Editing an antibody Fv against the KH-like domain of Heliobacterium modesticaldum GTPase Der

The target, the Der KH-like domain: RRISTSVLNELLADIQRVTPAPTDRGRRLKILFVTQTAVKPPTFVFFVNDEDLFHFSYRRHVENRFRETFGFEGVPMRFFIRERE

The starting binder, its residues marked VH or VL and numbered sequentially along each chain: VH: DVQLQESGPSLVKPSQTLSLTCSVTGDSITSGYWSWIRKFPGNRLEYMGYVYSSDNTYYNPSLKSRISITRDTSKNQYYLDLNSVTTEDTATYYCANSSFNYWGQGTLVTVSA VL: DIVLTQSPATLSVTPGNSVSLSCRASQSVGNVLHWYQQKSHESPRLLIKYASQSLSGIPSRFSGSGSGTDFTLSINSVETEDFGMYFCQQSYDDPKTFGGGTKLEIK

Here is the predicted structure of the unmutated complex.
Amino acid sequence: RRISTSVLNELLADIQRVTPAPTDRGRRLKILFVTQTAVKPPTFVFFVNDEDLFHFSYRRHVENRFRETFGFEGVPMRFFIRERE
Amino acid sequence: DVQLQESGPSLVKPSQTLSLTCSVTGDSITSGYWSWIRKFPGNRLEYMGYVYSSDNTYYNPSLKSRISITRDTSKNQYYLDLNSVTTEDTATYYCANSSFNYWGQGTLVTVSA
Amino acid sequence: DIVLTQSPATLSVTPGNSVSLSCRASQSVGNVLHWYQQKSHESPRLLIKYASQSLSGIPSRFSGSGSGTDFTLSINSVETEDFGMYFCQQSYDDPKTFGGGTKLEIK
């Protein structure tokens, strides 16, 4: 299933609003936007301010919200992180 | 706090282009997507479209041949152009952010001769 | 397009009583259904996201429930400032669509 970029980014914005990422040395992860690049398996690319801030526990939280919201329970998903300026 | 404010003419003649500006403060329009929504007389809301990072756009198919949404990142503004308007385009126009938790105050645009 | 049907169109209530507003989708939208309040001469105000997610700054008397095609906004002990229009909106699939609204008015 391909999900439109606007639907993905609405959820992304809401995740960060409800549960902000923890700070690390005075810096906070910002996930700037997300896009889906494949459907078999569903593959998403997150563009962030600093990929070193995207710690495993927060990544798992984001991944679980995507699974829950879009009905991907039990579906292998791929998440890739790219740094943006 | 993020603030959005619509500006533009309140009266447009049929067949002309309706042009509106949304000015954004408290957040940068270089990330996320930025939307236009309109409310017709009779309380019907219609999602019009968005402009997204790198100037990608989405337009509601009901408007796709007439609508253009653009942005100017140096001014932190984005714009609505709706071509060939008729009286049926009379509505209050709103701009809104990605998660729809910030809206402008709305601007009434009347289309009449 | 996904059609959202809100009922009733108008709901008259005495302050202090509780009410429920219905939104029904023409096809499943999962939980990607949001609720807004709009008072006269104001912009829409987001009340509930993803069917039941509460928001900072929104009174706790507002709550949402439902999934799939049937959704409810509940207002416990209505206050006079709650009168106005209420809209549901889906972001499950494009184009995003709104319901026709429920007008909440004083009885």
């Amino acid at each position: 299933r391909r999900i439109s970029t606007s639907v993905l980014n609405e959820l992304l914005a809401d995740i960060q609003r409800v549960t902000p990422a923890p700070t690390d040395r005075g810096r906070r992860l910002k996930i700037l936007f997300v896009t889906q690049t494949a459907v078999k398996p569903p593959t998403f690319v997150f563009f962030v301010n600093d990929e070193d801030l995207f710690h495993f526990s927060y990544r798992r939280h984001v991944e679980n919200r995507f699974r829950e919201t879009f009905g991907f329970e039990g579906v292998p998903m791929r998440f890739f992180i790219r740094e943006r300026e | 706090d993020v603030q959005l404010q619509e500006s533009g003419p309140s009266l447009v003649k049929p067949s002309q282009t309706l042009s509106l500006t949304c000015s954004v403060t408290g957040d940068s329009i270089t990330s996320g997507y930025w939307s236009w929504i309109r409310k017709f007389p009779g309380n019907r809301l219609e999602y019009m479209g968005y402009v997204y990072s790198s100037d990608n756009t989405y337009y509601n198919p009901s408007l796709k041949s007439r609508i253009s949404i653009t942005r100017d990142t140096s001014k932190n503004q984005y714009y609505l152009d709706l071509n060939s308007v008729t009286t049926e385009d009379t509505a209050t126009y709103y701009c809104a952010n990605s998660s729809f938790n910030y809206w402008g105050q709305g601007t009434l645009v009347t289309v009449s001769a | 397009d996904i059609v959202l049907t809100q009922s009733p169109a108008t709901l008259s209530v005495t302050p202090g009583n509780s009410v429920s507003l219905s939104c029904r989708a023409s096809q499943s939208v999962g939980n990607v259904l949001h609720w807004y309040q709009q008072k006269s001469h104001e912009s829409p105000r987001l009340l509930i996201k993803y069917a039941s997610q509460s928001l900072s700054g929104i009174p706790s008397r507002f709550s949402g429930s439902g999934s799939g095609t049937d959704f409810t906004l509940s207002i416990n002990s209505v206050e006079t400032e709650d009168f106005g229009m209420y809209f549901c909106q889906q972001s499950y699939d494009d184009p995003k669509t709104f319901g026709g609204g429920t007008k909440l008015e004083i009885k």

All structures and outcomes here come from computation, not experiment.

Problem: VH Ser31 grazes target Leu32, while VL Tyr92 packs against and hydrogen-bonds to target Arg1. Is binding lost with VH S31G + VL Y92L?

Solution: Yes, predicted binding declines sharply, and no reliable pose emerges. Leucine cannot supply tyrosine's hydrogen bond, though either edit could be responsible. The starting design remains the incumbent, the best so far.

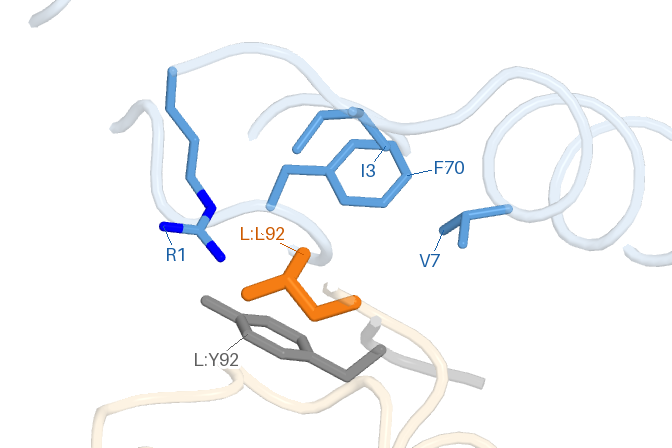
VL Y92L, with the old side chain gray, the new one orange, and target Arg1, Ile3, Val7 and Phe70 blue. Here and below, any dashes link polar atoms that lie close in one sampled model; some don't hold up in repeat predictions, and the text doesn't count them.

Problem: VH Tyr50 rests on target Ser6. VH Phe100 brushes target Glu10, to which VL Ser91 hydrogen-bonds. VL Tyr50 lies against target Leu11, Asp14 and Thr69, hydrogen-bonding to the Leu11 backbone. Does VH Y50D + VH F100K + VL Y50D + VL S91G improve affinity?

Solution: No, predicted affinity drops steeply, leaving no trustworthy pose. Trading rings for carboxylates probably removes packing and brings negative charge to an acidic surface.

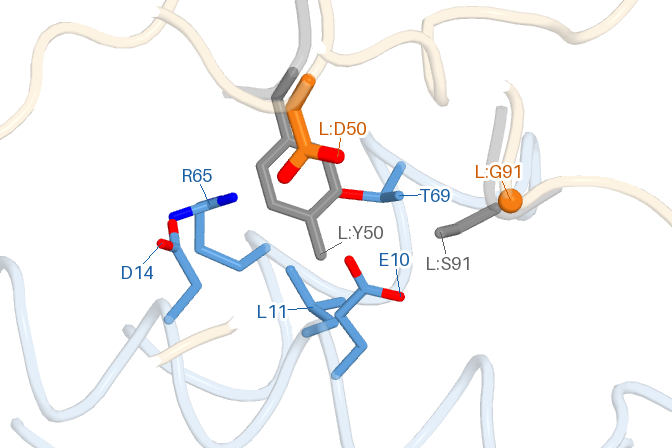
VL Y50D + VL S91G, laid onto the earlier pose near target Glu10, Leu11 and Asp14.

Problem: VL Ser91 hydrogen-bonds to target Glu10; VL Lys96 forms a salt bridge with that glutamate and a hydrogen bond to target Ser6. What does VL S91L + VL K96R do to complex formation?

Solution: It is predicted to be favoured, and this becomes the incumbent. VL Arg96 keeps the Ser6 bond, while VL Leu91 skims target Val7 and Glu10. The binder shifts, giving up polar contacts to Glu10 but bringing VL Asn31 against target Thr69 with a backbone hydrogen bond. That reseating may explain the gain.

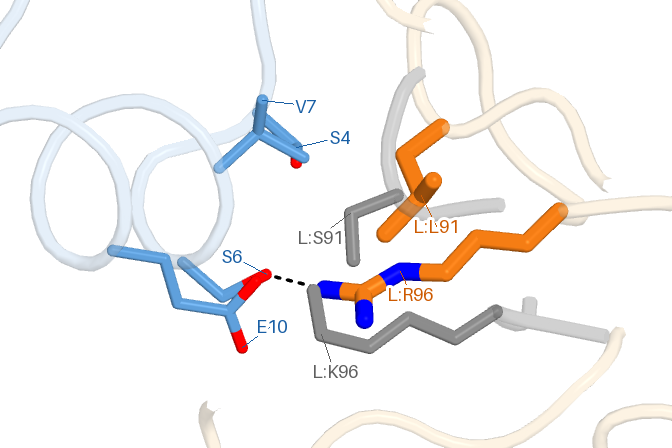
VL S91L + VL K96R beside target Ser4, Ser6, Val7 and Glu10.

Problem: VH Tyr33 leans on target Ser6, and VL Val32 on target Thr69 and Phe70. Will the target be bound less tightly after VH Y33E + VL V32R?

Solution: Yes, far less tightly in the prediction, with no dependable placement. Both edits put charge where neutral side chains pack, which is probably costly.

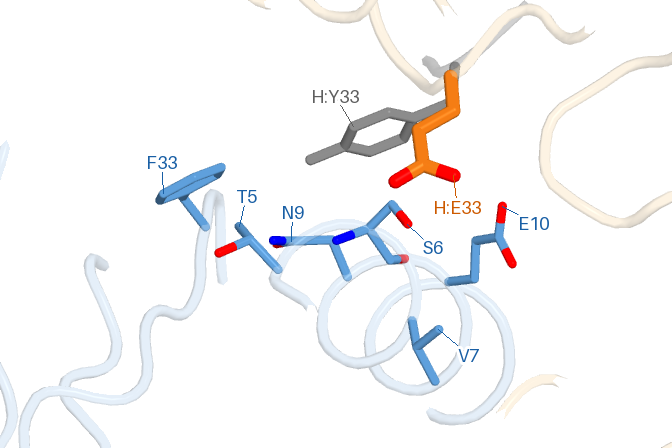
VH Y33E, laid onto the earlier pose near target Ser6, Asn9 and Glu10.

Problem: VH Ser99 has no lasting target contact. VL Asn31 hydrogen-bonds to the backbones of target Glu68 and Thr69 and packs against the latter. Is binding lost with VH S99T + VL N31K?

Solution: No, predicted binding is gained, and both edits join the incumbent. VL Lys31 retains the Thr69 contacts, lies along Glu68 and forms a salt bridge with it. This charge pairing is a plausible cause, although the step does not separate it from VH Thr99, which stays clear of the target.

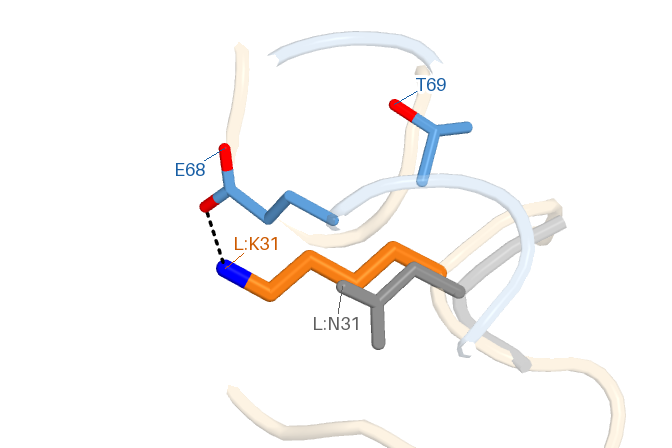
VL N31K beside target Glu68 and Thr69.

Problem: VL Tyr50 covers target Leu11, Asp14 and Thr69; VL Arg96 bonds to target Ser6 and now pairs with Glu10. Can you tell whether VL Y50Q + VL R96L improves affinity?

Solution: Computed affinity drops greatly, and the pose becomes uncertain. Glutamine likely packs less well than the ring, and leucine cannot replace arginine's polar contacts.

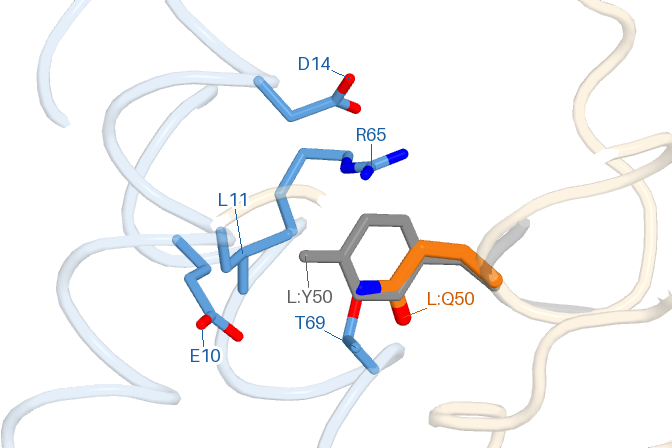
VL Y50Q, laid onto the earlier pose near target Leu11, Asp14 and Thr69.

Problem: VL Val29 just reaches target Thr69, which VL Tyr50 contacts along with Leu11 and Asp14. How does complex formation respond to VL V29Y + VL Y50R?

Solution: It is predicted to be strongly disfavoured, with no convincing pose. Lost aromatic packing at VL 50 or crowding at VL 29 could be to blame.

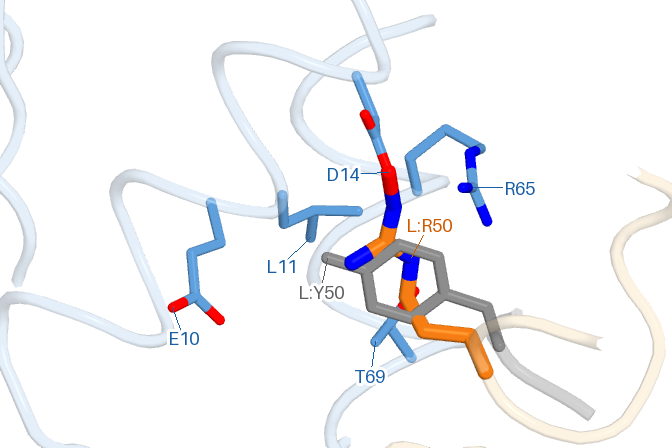
VL Y50R among target Leu11, Asp14, Arg65 and Thr69.

Problem: VH Tyr33 sits against target Ser6, and VH Ser98 grazes target Glu10. Will the target be held less tightly after VH Y33W + VH S98K?

Solution: Yes, less tightly, as modelled. VH Trp33 spreads over target Thr5, Ser6, Asn9 and Phe33, while VH Lys98 only brushes target Glu10 and Ala13. These broader contacts do not explain the decline.

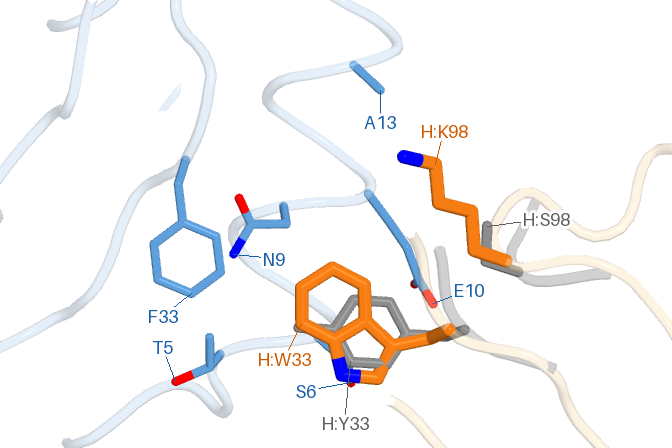
VH Y33W + VH S98K near target Ser6, Asn9, Glu10 and Phe33.

Problem: Starting from those same contacts, is binding lost with VH Y33F + VH S98R?

Solution: Yes, predicted binding declines. VH Phe33 packs against target Ser6 and Asn9, VH Phe100 reaches target Arg17, and VH Arg98 hardly meets Glu10. Both steps remove the tyrosine hydroxyl and add a cation that finds no salt bridge; either might be the cost.

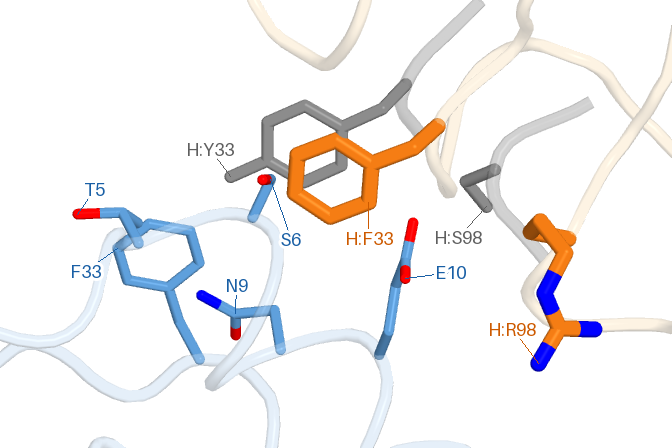
VH Y33F + VH S98R near target Ser6, Asn9 and Glu10.

Problem: VL Val29 and VL Gly30 skim the target around Thr69. VL Tyr50 holds its patch around target Leu11, and VL Tyr92 contacts target Arg1, Ile3 and Phe70. Does VL V29L + VL G30S + VL Y50D + VL Y92R improve affinity?

Solution: No, expected affinity falls a long way, and no pose is credible. Besides losing rings, the binder plausibly suffers repulsion, with aspartate near target Asp14 and arginine near target Arg1.

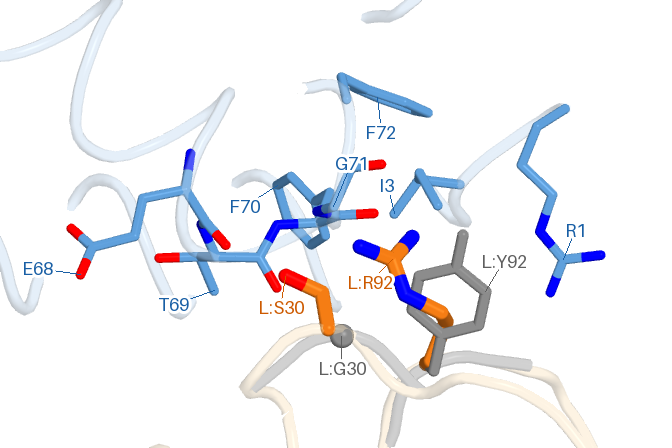
VL G30S + VL Y92R, laid onto the earlier pose near target Arg1, Ile3 and Phe70.

Problem: VH Phe100 lightly touches target Glu10; VL Tyr92 hydrogen-bonds to target Arg1 and packs there. What do you predict for complex formation with VH F100W + VL Y92F?

Solution: It is predicted to be essentially unaffected, so the incumbent stays. VH Trp100 remains marginal. VL Phe92 loses the hydrogen bond but still covers target Arg1, Ile3 and Phe70, suggesting that the ring matters more than the hydroxyl.

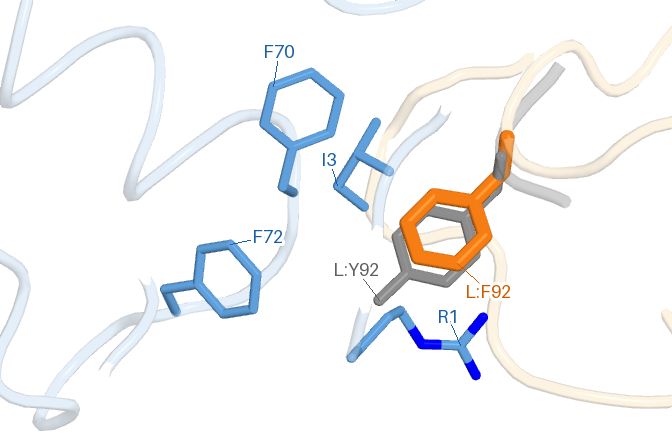
VL Y92F beside target Arg1, Ile3 and Phe70.

Problem: VL Tyr50 rests on target Leu11, Asp14 and Thr69, and VL Asp93 forms a salt bridge with target Arg1. Will the target be bound less tightly after VL Y50R + VL D93N?

Solution: Yes, less tightly by prediction. VL Arg50 keeps Leu11 and pairs with Asp14 but sits near target Arg65, while VL Asn93 loses the salt bridge. Repulsion and lost contacts may outweigh the new pairing.

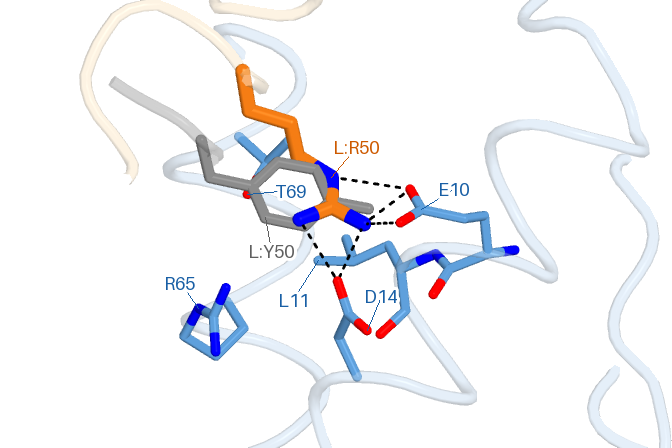
VL Y50R beside target Leu11, Asp14 and Arg65.

Problem: VH Tyr50 meets target Ser6, VL Val29 grazes target Thr69, and VL Tyr50 covers target Leu11. Framework VL Lys49 pairs with target Asp14, close to Arg17. Is binding lost with VH Y50F + VL V29I + VL K49I + VL Y50R?

Solution: Yes, modelled binding declines severely. The binder moves, VL Arg50 takes over the Asp14 bridge without the ring's packing, and VL Lys31 parts from target Glu68. Wider packing by VH Phe50 apparently cannot compensate.

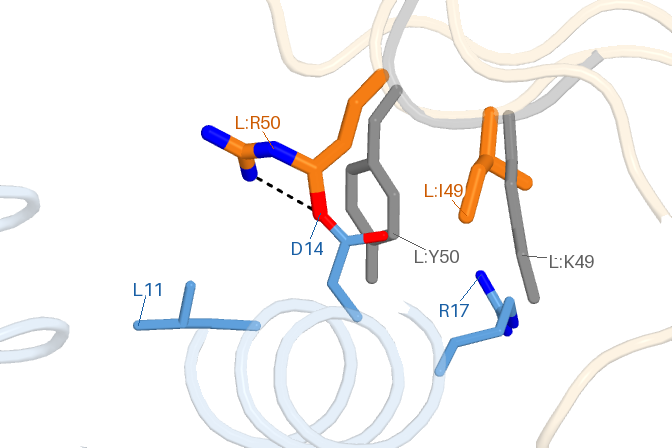
VL K49I + VL Y50R near target Leu11, Asp14 and Arg17, with the old binder laid onto the new pose.

Problem: VH Tyr50 and VH Tyr52 rest on target Ser6 and Phe33 respectively, VH Ser98 brushes target Glu10, and VL Lys31 pairs with target Glu68. Would VH Y50R + VH Y52G + VH S98T + VL K31N improve affinity?

Solution: No, predicted affinity drops heavily, with no reliable pose. Removing both rings and the salt bridge probably strips away too much support.

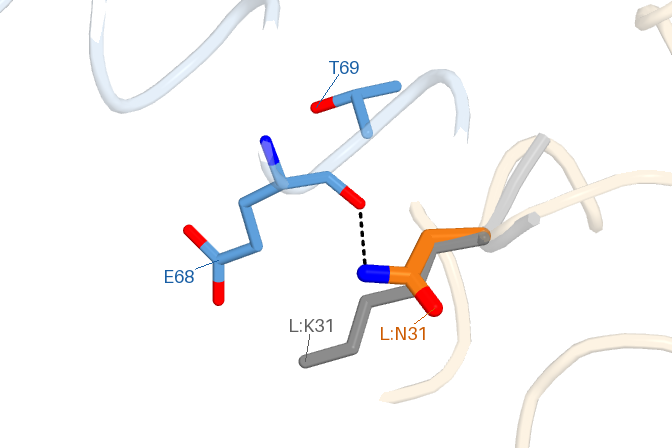
VL K31N beside target Glu68 and Thr69.

Problem: VH Ile29 makes no stable contact, VH Phe100 grazes target Glu10, and VL Gly30 skims target Thr69 to Gly71. VL Tyr50 bonds to the target's Leu11 backbone and packs around it. How does VH I29V + VH F100Y + VL G30Q + VL Y50F affect complex formation?

Solution: It is predicted to be favoured, and all these edits are kept. VL Phe50 gives up the hydrogen bond and packs against target Val7, Glu10, Leu11 and Thr69; VL Gln30 lies on target Phe70 and Gly71. Target Glu10 exchanges VL Arg96 for VL His34 and VL Lys49. Neither edited VH residue holds a target contact, so better VL packing is a reasonable inference, though no edit is isolated.

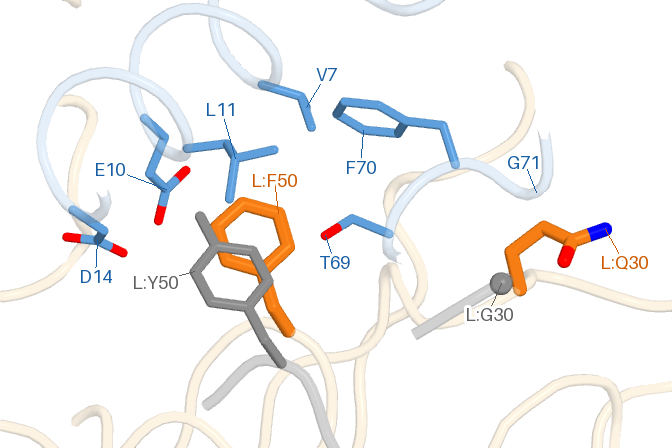
VL G30Q + VL Y50F near target Val7, Leu11, Phe70 and Gly71.

This last incumbent is the best overall, with a confidently modelled interface and far better predicted binding than the start: VH: DVQLQESGPSLVKPSQTLSLTCSVTGDSVTSGYWSWIRKFPGNRLEYMGYVYSSDNTYYNPSLKSRISITRDTSKNQYYLDLNSVTTEDTATYYCANSTYNYWGQGTLVTVSA VL: DIVLTQSPATLSVTPGNSVSLSCRASQSVQKVLHWYQQKSHESPRLLIKFASQSLSGIPSRFSGSGSGTDFTLSINSVETEDFGMYFCQQLYDDPRTFGGGTKLEIK

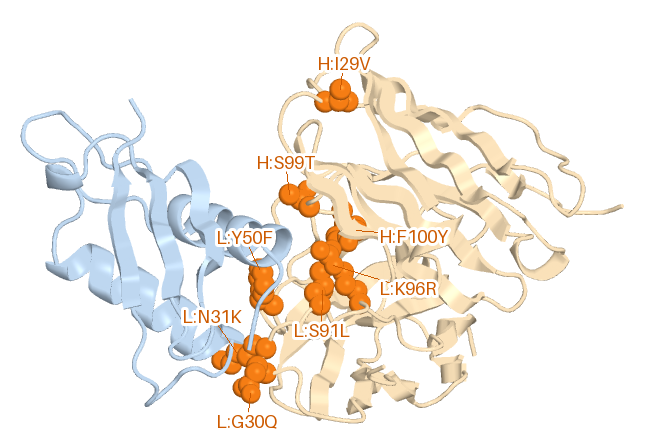
The whole final complex, target pale blue and binder pale orange, with side chains that differ from the start as orange spheres.

What, then, does this target want? The predictions favour aromatic rings at VL 50, over target Leu11 and Thr69, and at VL 92, over target Arg1, Ile3 and Phe70; neither seems to need its hydroxyl. They favour lysines at VL 31 for target Glu68 and VL 49 for target Glu10 and Asp14, and aspartate at VL 93 for target Arg1. The preferred model also uses neutral packing from VL Gln30, VL Val32 and VL Leu91, hydrogen bonds from VL Arg96 to target Ser4 and Ser6, and tyrosines at VH 33, 50 and 52 around target Ser6 and Phe33.

The predictions discourage charged or polar replacements for the ring at VL 50, charge at VL 32 or VH 33, and long cations at VH 98. Each preference is inferred from edits made in combination.